How does a small protein hold on to a surface that water already serves well? The site on this target, a cupin domain-containing protein from Bacillales, is made of strands and loops rich in polar groups. Each group that a binder covers gives up some of its water, and the new contacts have to repay that cost.

The target's sequence is: MNFPIEQVFSLSAAIAYRHNQIKSTVLISENNTNIVMYAMDSEESISSESSPNRKMVFVLDGSLNITINQTSYALHIGDSFVIDKNTQHAIEALERCKFVQINYNNKEI

The starting design is a minibinder of 69 residues: DIPVVTYEIKTTDQIAAILNDMIEKGYIKEESFDQLYIELRDVVLESENPGSEFYFREPGKPQIRVRRV

The predicted pose of the binder on its target:
Amino acid sequence: MNFPIEQVFSLSAAIAYRHNQIKSTVLISENNTNIVMYAMDSEESISSESSPNRKMVFVLDGSLNITINQTSYALHIGDSFVIDKNTQHAIEALERCKFVQINYNNKEI
Amino acid sequence: DIPVVTYEIKTTDQIAAILNDMIEKGYIKEESFDQLYIELRDVVLESENPGSEFYFREPGKPQIRVRRV
Repeated sequence: MNFPIEQVFSLSAAIAYRHNQIKSTVLISENNTNIVMYAMDSEESISSESSPNRKMVFVLDGSLNITINQTSYALHIGDSFVIDKNTQHAIEALERCKFVQINYNNKEI
Repeated sequence: DIPVVTYEIKTTDQIAAILNDMIEKGYIKEESFDQLYIELRDVVLESENPGSEFYFREPGKPQIRVRRV
């Protein structure tokens, strides 16, 4: 995605809510870092999954739950949460929400 | 909880095959083919970046994620 240089812009405006849908768009993709913007309509959820990369979730609009091992963590606007590599997690919209997901590659062993 | 099922798509030529596989596996109803065809076509044609994703789920079915590659 191309961002305006030396101009103030809104990340939240880069993706629109869609009725009963979850949409994502890649903001930045580098060799070992991936930044993705999500828009989730209310009552939507992303089923449990894991990743070989660490994932930071940062909320721009609305609120969501992250569930790990039956523990739920509520995130609101401005909140961040880091999910460790290879950790099963689910994400649930508490209200329609937009968040940034930063995936960063860990050194391979 | 049923894991997310992921399909990859690069061109609109793949849409029918992807949807037919979903129907064969019981992930979507046959009646959903035409509407989802339009939505997936829009994902491919409107997506500027590889890695963009579209999620959908029919009641009682696994969640589907279609990733633009």

Every structure and binding effect described here is computed, and none is measured. Each variant is made from the best design so far, called the working design, and is compared with it. At first this is the starting design, which cannot be placed on the target with confidence.

Binder Asn49 lies in a loop and has no reliably known partner on the target. Should I expect Asn49Asp to boost binding?

No, expect about the same binding. Turning the amide into a carboxylate adds negative charge without much altering the shape. The binder's placement stays uncertain, and the change is not kept.

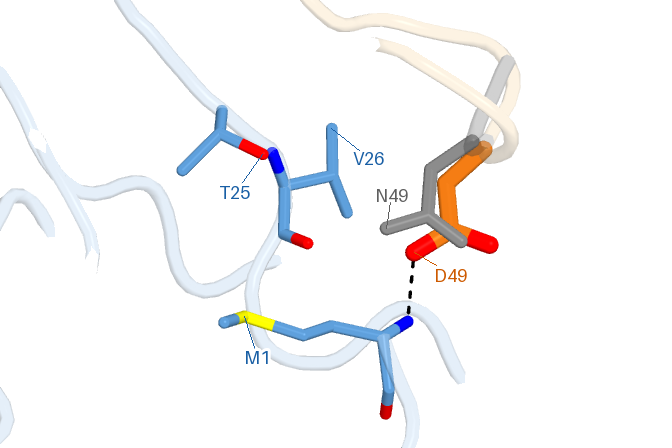
Asn49Asp is shown with target Met1, Thr25 and Val26, with the old side chain in gray, the new one in orange and the target's residues in blue. Dashes in these pictures mark polar contacts in a single prediction; the text follows the consensus of the predictions, so the two can differ.

Glu53 and Tyr55 sit on the binder's second strand, their contacts unresolved. Does Glu53Trp/Tyr55Trp improve binding, or is it a liability?

It's predicted to be a liability. No dependable pose emerges. Two bulky indole rings on the same face of a strand may be hard to accommodate, but the loss cannot be assigned to either one.

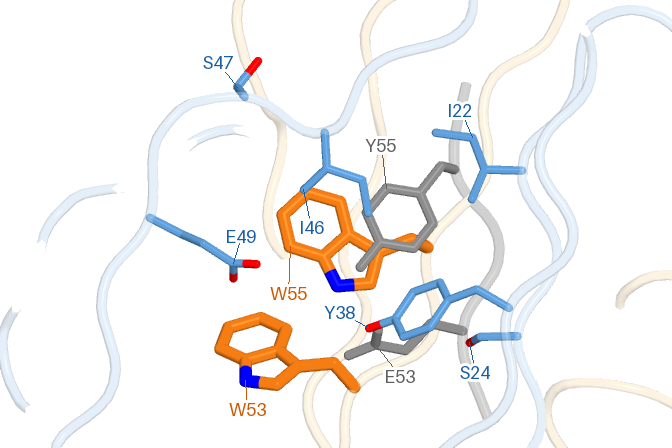
Glu53Trp/Tyr55Trp is shown with target Ile22, Ser24, Tyr38, Ile46, Ser47 and Glu49.

Val4 is in a loop near the binder's amino terminus, with no contact that can be trusted. Does the Val4Gly variant lose affinity for the target?

No, predicted affinity is preserved. Glycine removes the side chain and loosens the backbone, but with the binder unplaced both before and after, this says little about the position. Valine stays.

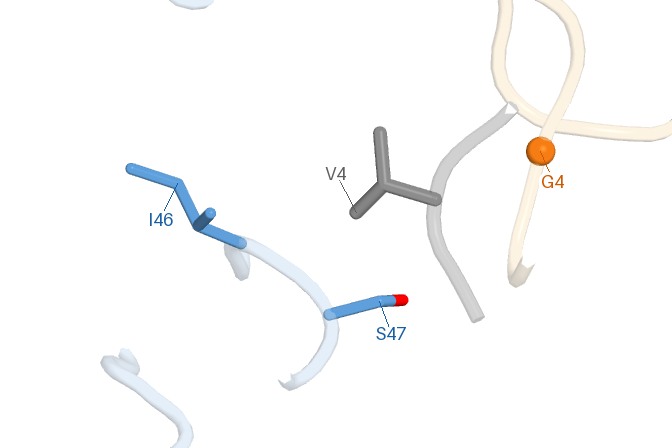
Val4Gly is shown with target Ile46 and Ser47.

Binder Asp1 and Asn49 are polar loop residues without established partners. Would you expect Asp1Leu/Asn49Val to destabilise the complex?

No, its computed stability stays about the same. Hydrophobic side chains generally help when they can be buried, and there is still no settled pose to show that these are. Neither change is kept.

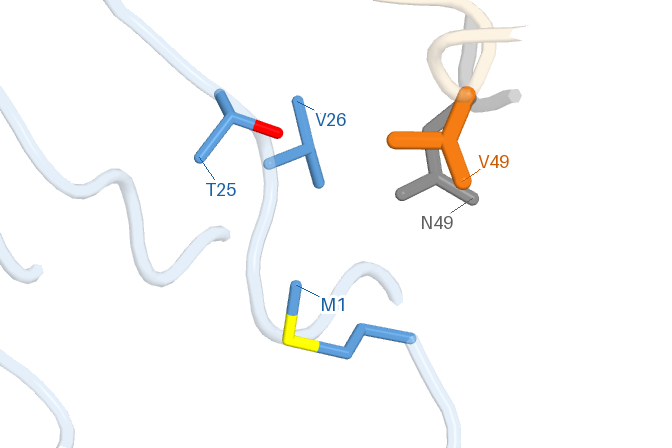
Asn49Val is shown with target Met1, Thr25 and Val26.

Glu53 and Phe54 are neighbours on the binder's second strand, and what they touch is uncertain. Does Glu53Arg/Phe54Asn leave binding better or worse than in the working design?

Worse, by prediction. One change reverses a charge, and the other replaces an aromatic ring with a small amide that tends to suit strands poorly. Either could be costly, and there is no reliable interface to tell them apart.

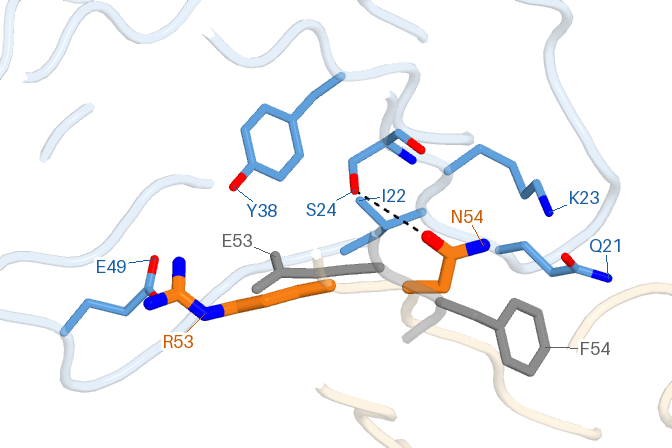
Glu53Arg/Phe54Asn is shown with target Gln21, Ile22, Lys23, Ser24, Tyr38 and Glu49.

Binder Gly51 lies on the second strand and Arg57 in the following loop, both without defined contacts. Should I expect Gly51Tyr/Arg57Tyr to boost binding?

No, expect a decline. The pair adds two aromatic rings at the expense of a flexible residue and a positive charge. The docking remains doubtful, so contacts do not explain the result.

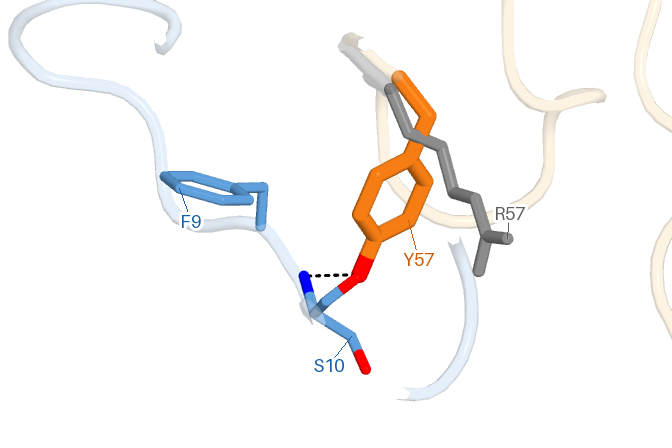
Arg57Tyr is shown with target Phe9 and Ser10, with the old binder laid onto the new pose.

Pro50 constrains the loop leading into the binder's second strand and has no assignable target contact. Does Pro50Ile improve binding, or is it a liability?

Neither; it's predicted to be neutral. Isoleucine frees the backbone from the proline ring, but the binder finds no clear position on the target. Proline is retained.

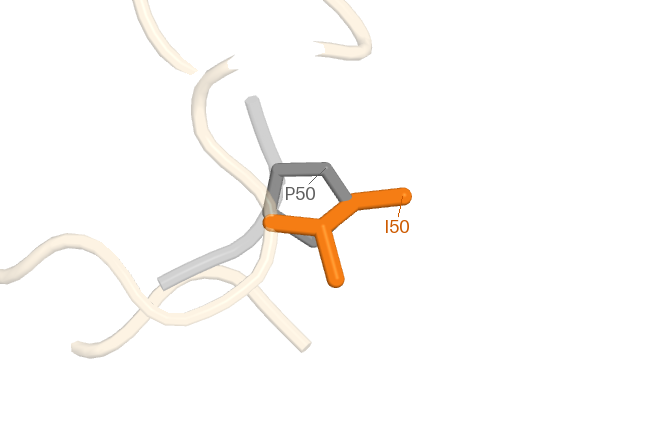
Pro50Ile is shown with no target residue near enough to draw.

Binder Glu53, on the second strand, still has no known partner. Does the Glu53Phe variant lose affinity for the target?

Yes, predicted affinity falls, and the pose remains unresolved. Tryptophan and arginine here also belong to poorer variants, but phenylalanine is tested alone. The position appears to prefer glutamate to this ring, for reasons the contacts cannot supply.

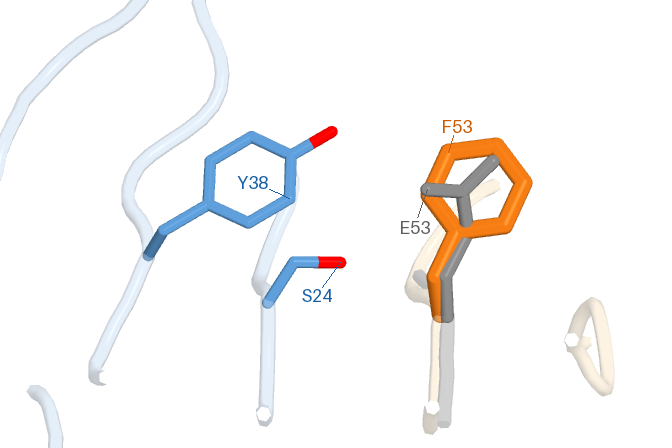
Glu53Phe is shown with target Ser24 and Tyr38.

The contacts of Val4, in the binder's opening loop, remain undefined. Would you expect Val4Asn to destabilise the complex?

No, modelled stability is about unchanged. Like glycine, the polar amide leaves the binder without a convincing placement. The starting design remains the working design.

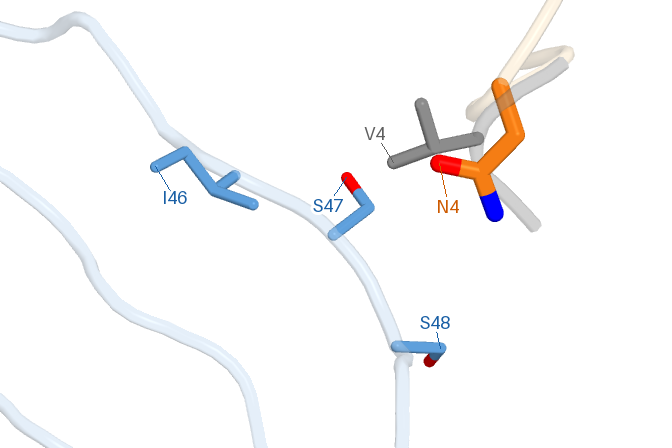
Val4Asn is shown with target Ile46, Ser47 and Ser48.

Phe54 puts a rigid ring on the binder's second strand, with no dependable contacts. Does Phe54Leu leave binding better or worse than in the working design?

Better, the prediction says, and the change is carried forward. The binder now takes a confident pose in which Leu54 rests against target Arg18, Gln21 and Lys23. These residues have polar tips, but their methylene groups offer a nonpolar surface. Leucine probably fits among them more easily than the larger, flat ring, while remaining hydrophobic.

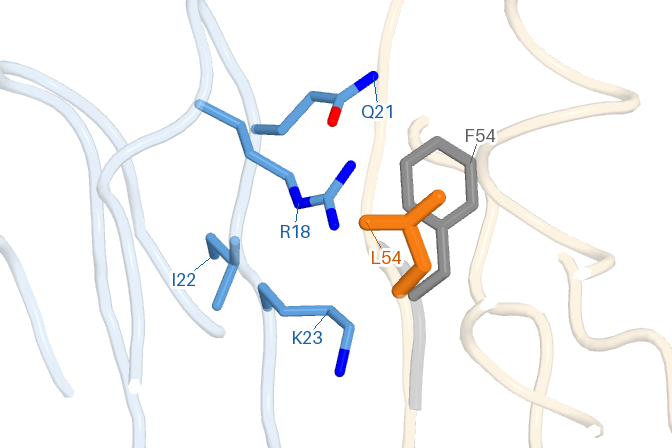
Phe54Leu is shown with target Arg18, Gln21, Ile22 and Lys23.

Glu39, on the binder's second helix, now hydrogen-bonds to target Gln21, and Ser52, on its second strand, to the backbone of target Val26. Should I expect Glu39Asp/Ser52Asp to boost binding?

Yes, a large boost is predicted, and both changes join the working design. Asp39 keeps the bond to Gln21 and adds a salt bridge with target Arg18. Asp52 keeps the bond to Val26, forms a salt bridge with target Lys23, and both touches and hydrogen-bonds to target Thr25.

Elsewhere, binder Tyr55 comes to rest on target Tyr38, and binder Gln63 hydrogen-bonds to the backbone and side chain of target Ser47. Binder Glu46 gives up its own salt bridge with Lys23, and binder Phe56 loses its packing against Gln21. The short carboxylates seem well placed for the target's positive charges, though this variant cannot divide the credit between them.

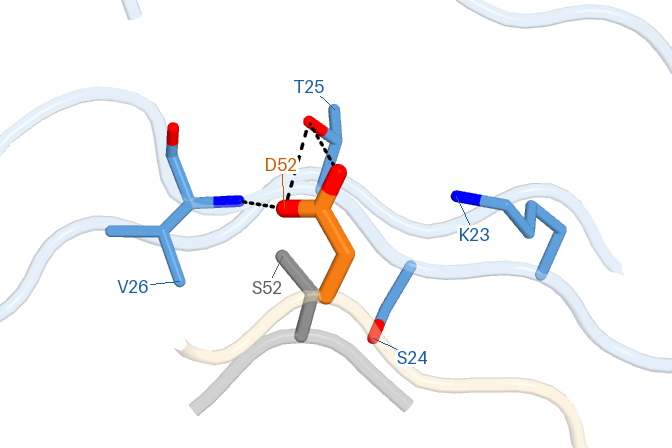
Ser52Asp is shown with target Lys23, Ser24, Thr25 and Val26.

Ile2, in the binder's opening loop, only grazes target Ser47. Does Ile2Leu improve binding, or is it a liability?

Neither; it's neutral in the prediction. Leucine makes the same faint contact, and moving a methyl branch probably matters little at the fringe of the interface. Isoleucine stays.

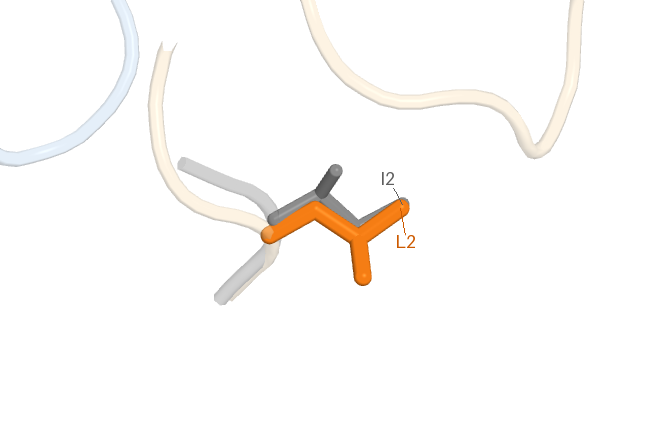
Ile2Leu is shown with no target residue close enough to include.

On the second strand, binder Asp52 pairs with target Lys23 and hydrogen-bonds to Thr25 and the Val26 backbone. Does the Asp52Phe variant lose affinity for the target?

Yes, predicted affinity drops sharply, and the binder can no longer be placed reliably. A phenyl ring can supply neither the salt bridge nor the hydrogen bonds. Since uncharged serine supports a pose here, lost charge is unlikely to be the whole reason, and bulk or lost hydrogen bonding probably contributes.

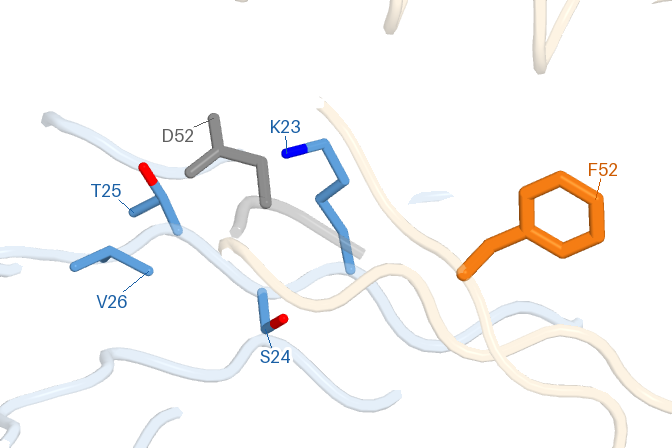
Asp52Phe is shown with target Lys23, Ser24, Thr25 and Val26, with the variant laid onto the earlier design's pose.

In the working design, the loop residue Val4 just brushes target Ser47. Would you expect Val4Ile to destabilise the complex?

No, the complex is predicted to be stabilised, and the change is kept. Ile4 packs against Ser47, its extra carbon apparently closing a small gap. Glycine and asparagine may be neutral here because they are tried in a binder with no settled pose, where there is no defined contact to lose.

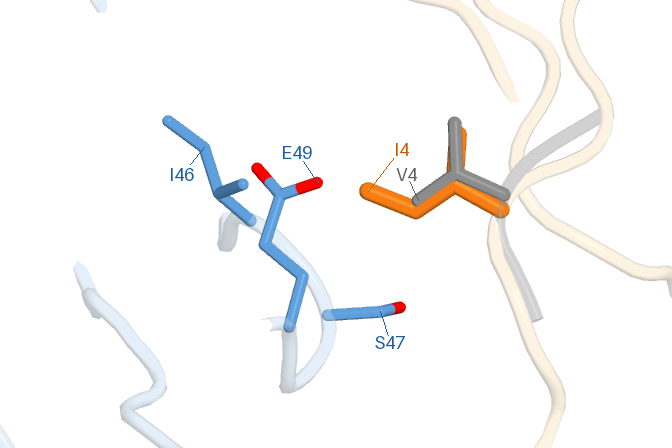
Val4Ile is shown with target Ile46, Ser47 and Glu49.

Phe56, on the binder's second strand, makes only glancing contact with target Gln21. Does Phe56Ser leave binding better or worse than in the working design?

Worse, as computed. Ser56 has no lasting contact with the target, and a new hydrogen bond from binder Arg57 to target Ser45 does not make up the difference. So faint a lost contact hardly explains the decline. The ring may instead help support the binder's own strand.

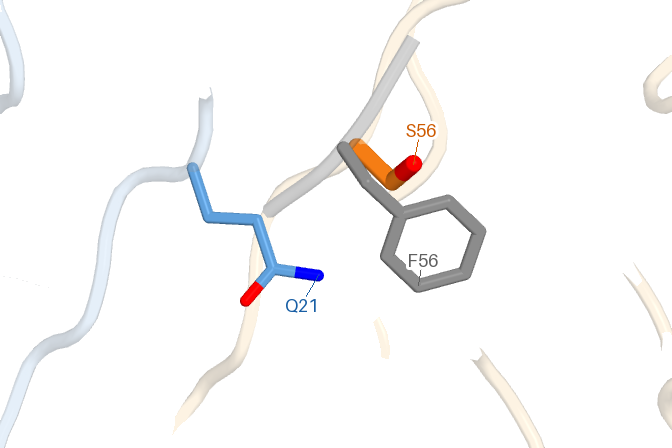
Phe56Ser is shown with target Gln21.

From the second helix, binder Asp39 forms a salt bridge with target Arg18 and a hydrogen bond to target Gln21. Should I expect Asp39Lys to boost binding?

No, expect a steep decline. Lys39 merely leans on Gln21, while target Lys23 loses both its packing with binder Val43 and its salt bridge with binder Asp52. Binder Glu46 picks up Arg18, and binder Asn49 bonds to the backbone of target Met1, without repairing the damage. A positive charge near Arg18 is probably repelled, shifting the neighbouring contacts as well.

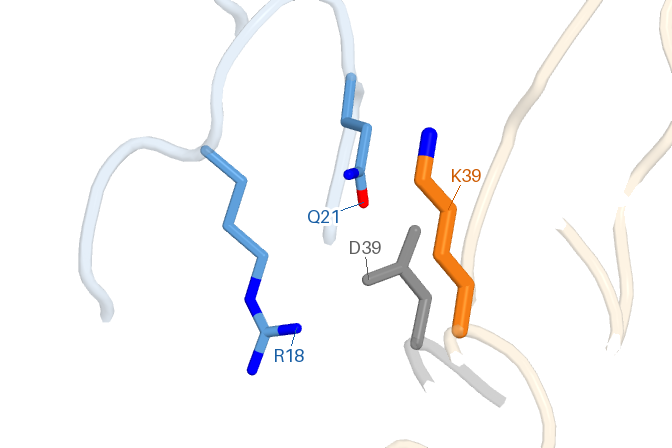
Asp39Lys is shown with target Arg18 and Gln21.

Gln63, in a binder loop, hydrogen-bonds to the backbones of target Ser45 and Ser47 and to the Ser47 hydroxyl. Does Gln63Trp improve binding, or is it a liability?

It's a predicted liability. Trp63 lies against target Ile22, Glu44 and Ser45 and keeps a bond to the Ser45 backbone, but the bonds to Ser47 disappear. Binder Ile4 and Arg57 also lose their hold on Ser47, and binder Tyr55 comes away from target Tyr38. The large ring seems to win its own contacts by displacing those around it.

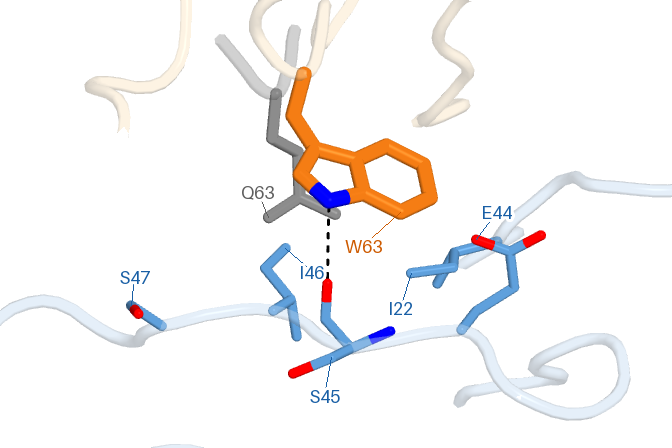
Gln63Trp is shown with target Ile22, Glu44, Ser45, Ile46 and Ser47.

Binder Gln63 thus stays in its loop, bonded to target Ser45 and Ser47. Does the Gln63Arg variant lose affinity for the target?

Yes, modelled affinity is lower. Arg63 gains a salt bridge with target Glu44 but forfeits glutamine's hydrogen bonds, and binder Ile4 and Arg57 again lose their contacts with Ser47. Both replacements suggest that this target loop suits a modest amide, able to donate and accept hydrogen bonds, better than a larger group.

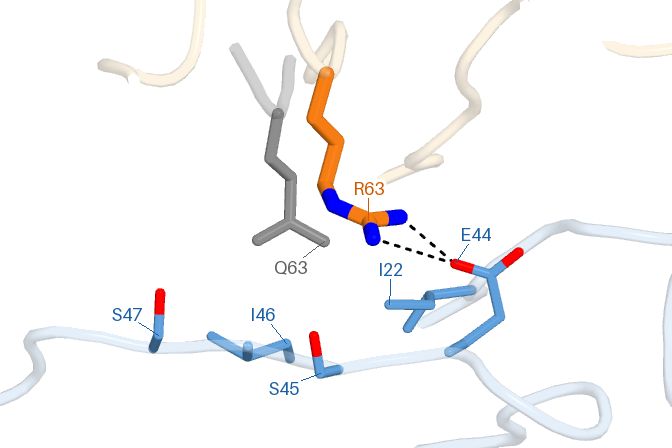
Gln63Arg is shown with target Ile22, Glu44, Ser45, Ile46 and Ser47.

Which design comes out best overall?

It is Val4Ile/Glu39Asp/Ser52Asp/Phe54Leu, which has a confidently modelled interface and is predicted to bind far better than the starting design.

Its sequence is: DIPIVTYEIKTTDQIAAILNDMIEKGYIKEESFDQLYIDLRDVVLESENPGDELYFREPGKPQIRVRRV

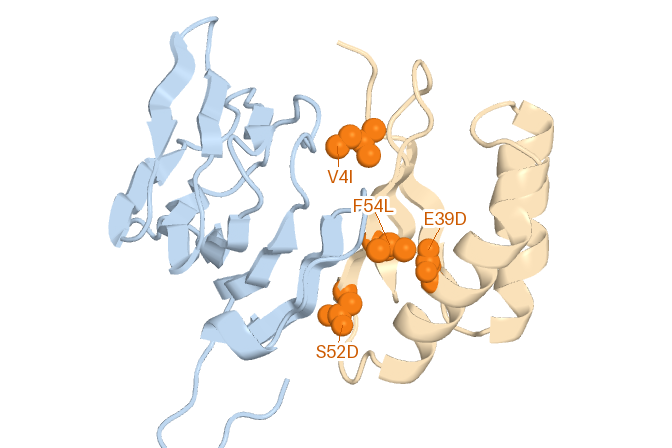
The whole final complex is shown with the target in pale blue, the binder in pale orange and the side chains that differ from the start as orange spheres.

What does this target want from a binder?

The predictions favor a strand laid alongside the target's own, with binder Glu53 and Tyr55 making backbone hydrogen bonds to target Ser24 and Ile22, respectively. Nonpolar packing surrounds this pairing. Leucine at binder position 54 lies against target Gln21 and Lys23, binder Val43 also meets Lys23, and the Tyr55 ring covers target Ile22 and Tyr38. Short acidic side chains at binder positions 39 and 52 match target Arg18 and Lys23 while hydrogen-bonding to nearby residues.

At the target loop around Ser47, the predictions favor glutamine at binder position 63 for hydrogen bonding and isoleucine at position 4 for packing. Binder Arg57 also bonds to Ser47, and binder Arg65 pairs with target Glu49, though no variant isolates either contribution.

They disfavor phenylalanine at binder positions 52, 53 and 54, lysine at 39, and trading the ring at 56 for serine. They also disfavor tryptophan or arginine at 63, where new contacts come at the expense of the network around target Ser47.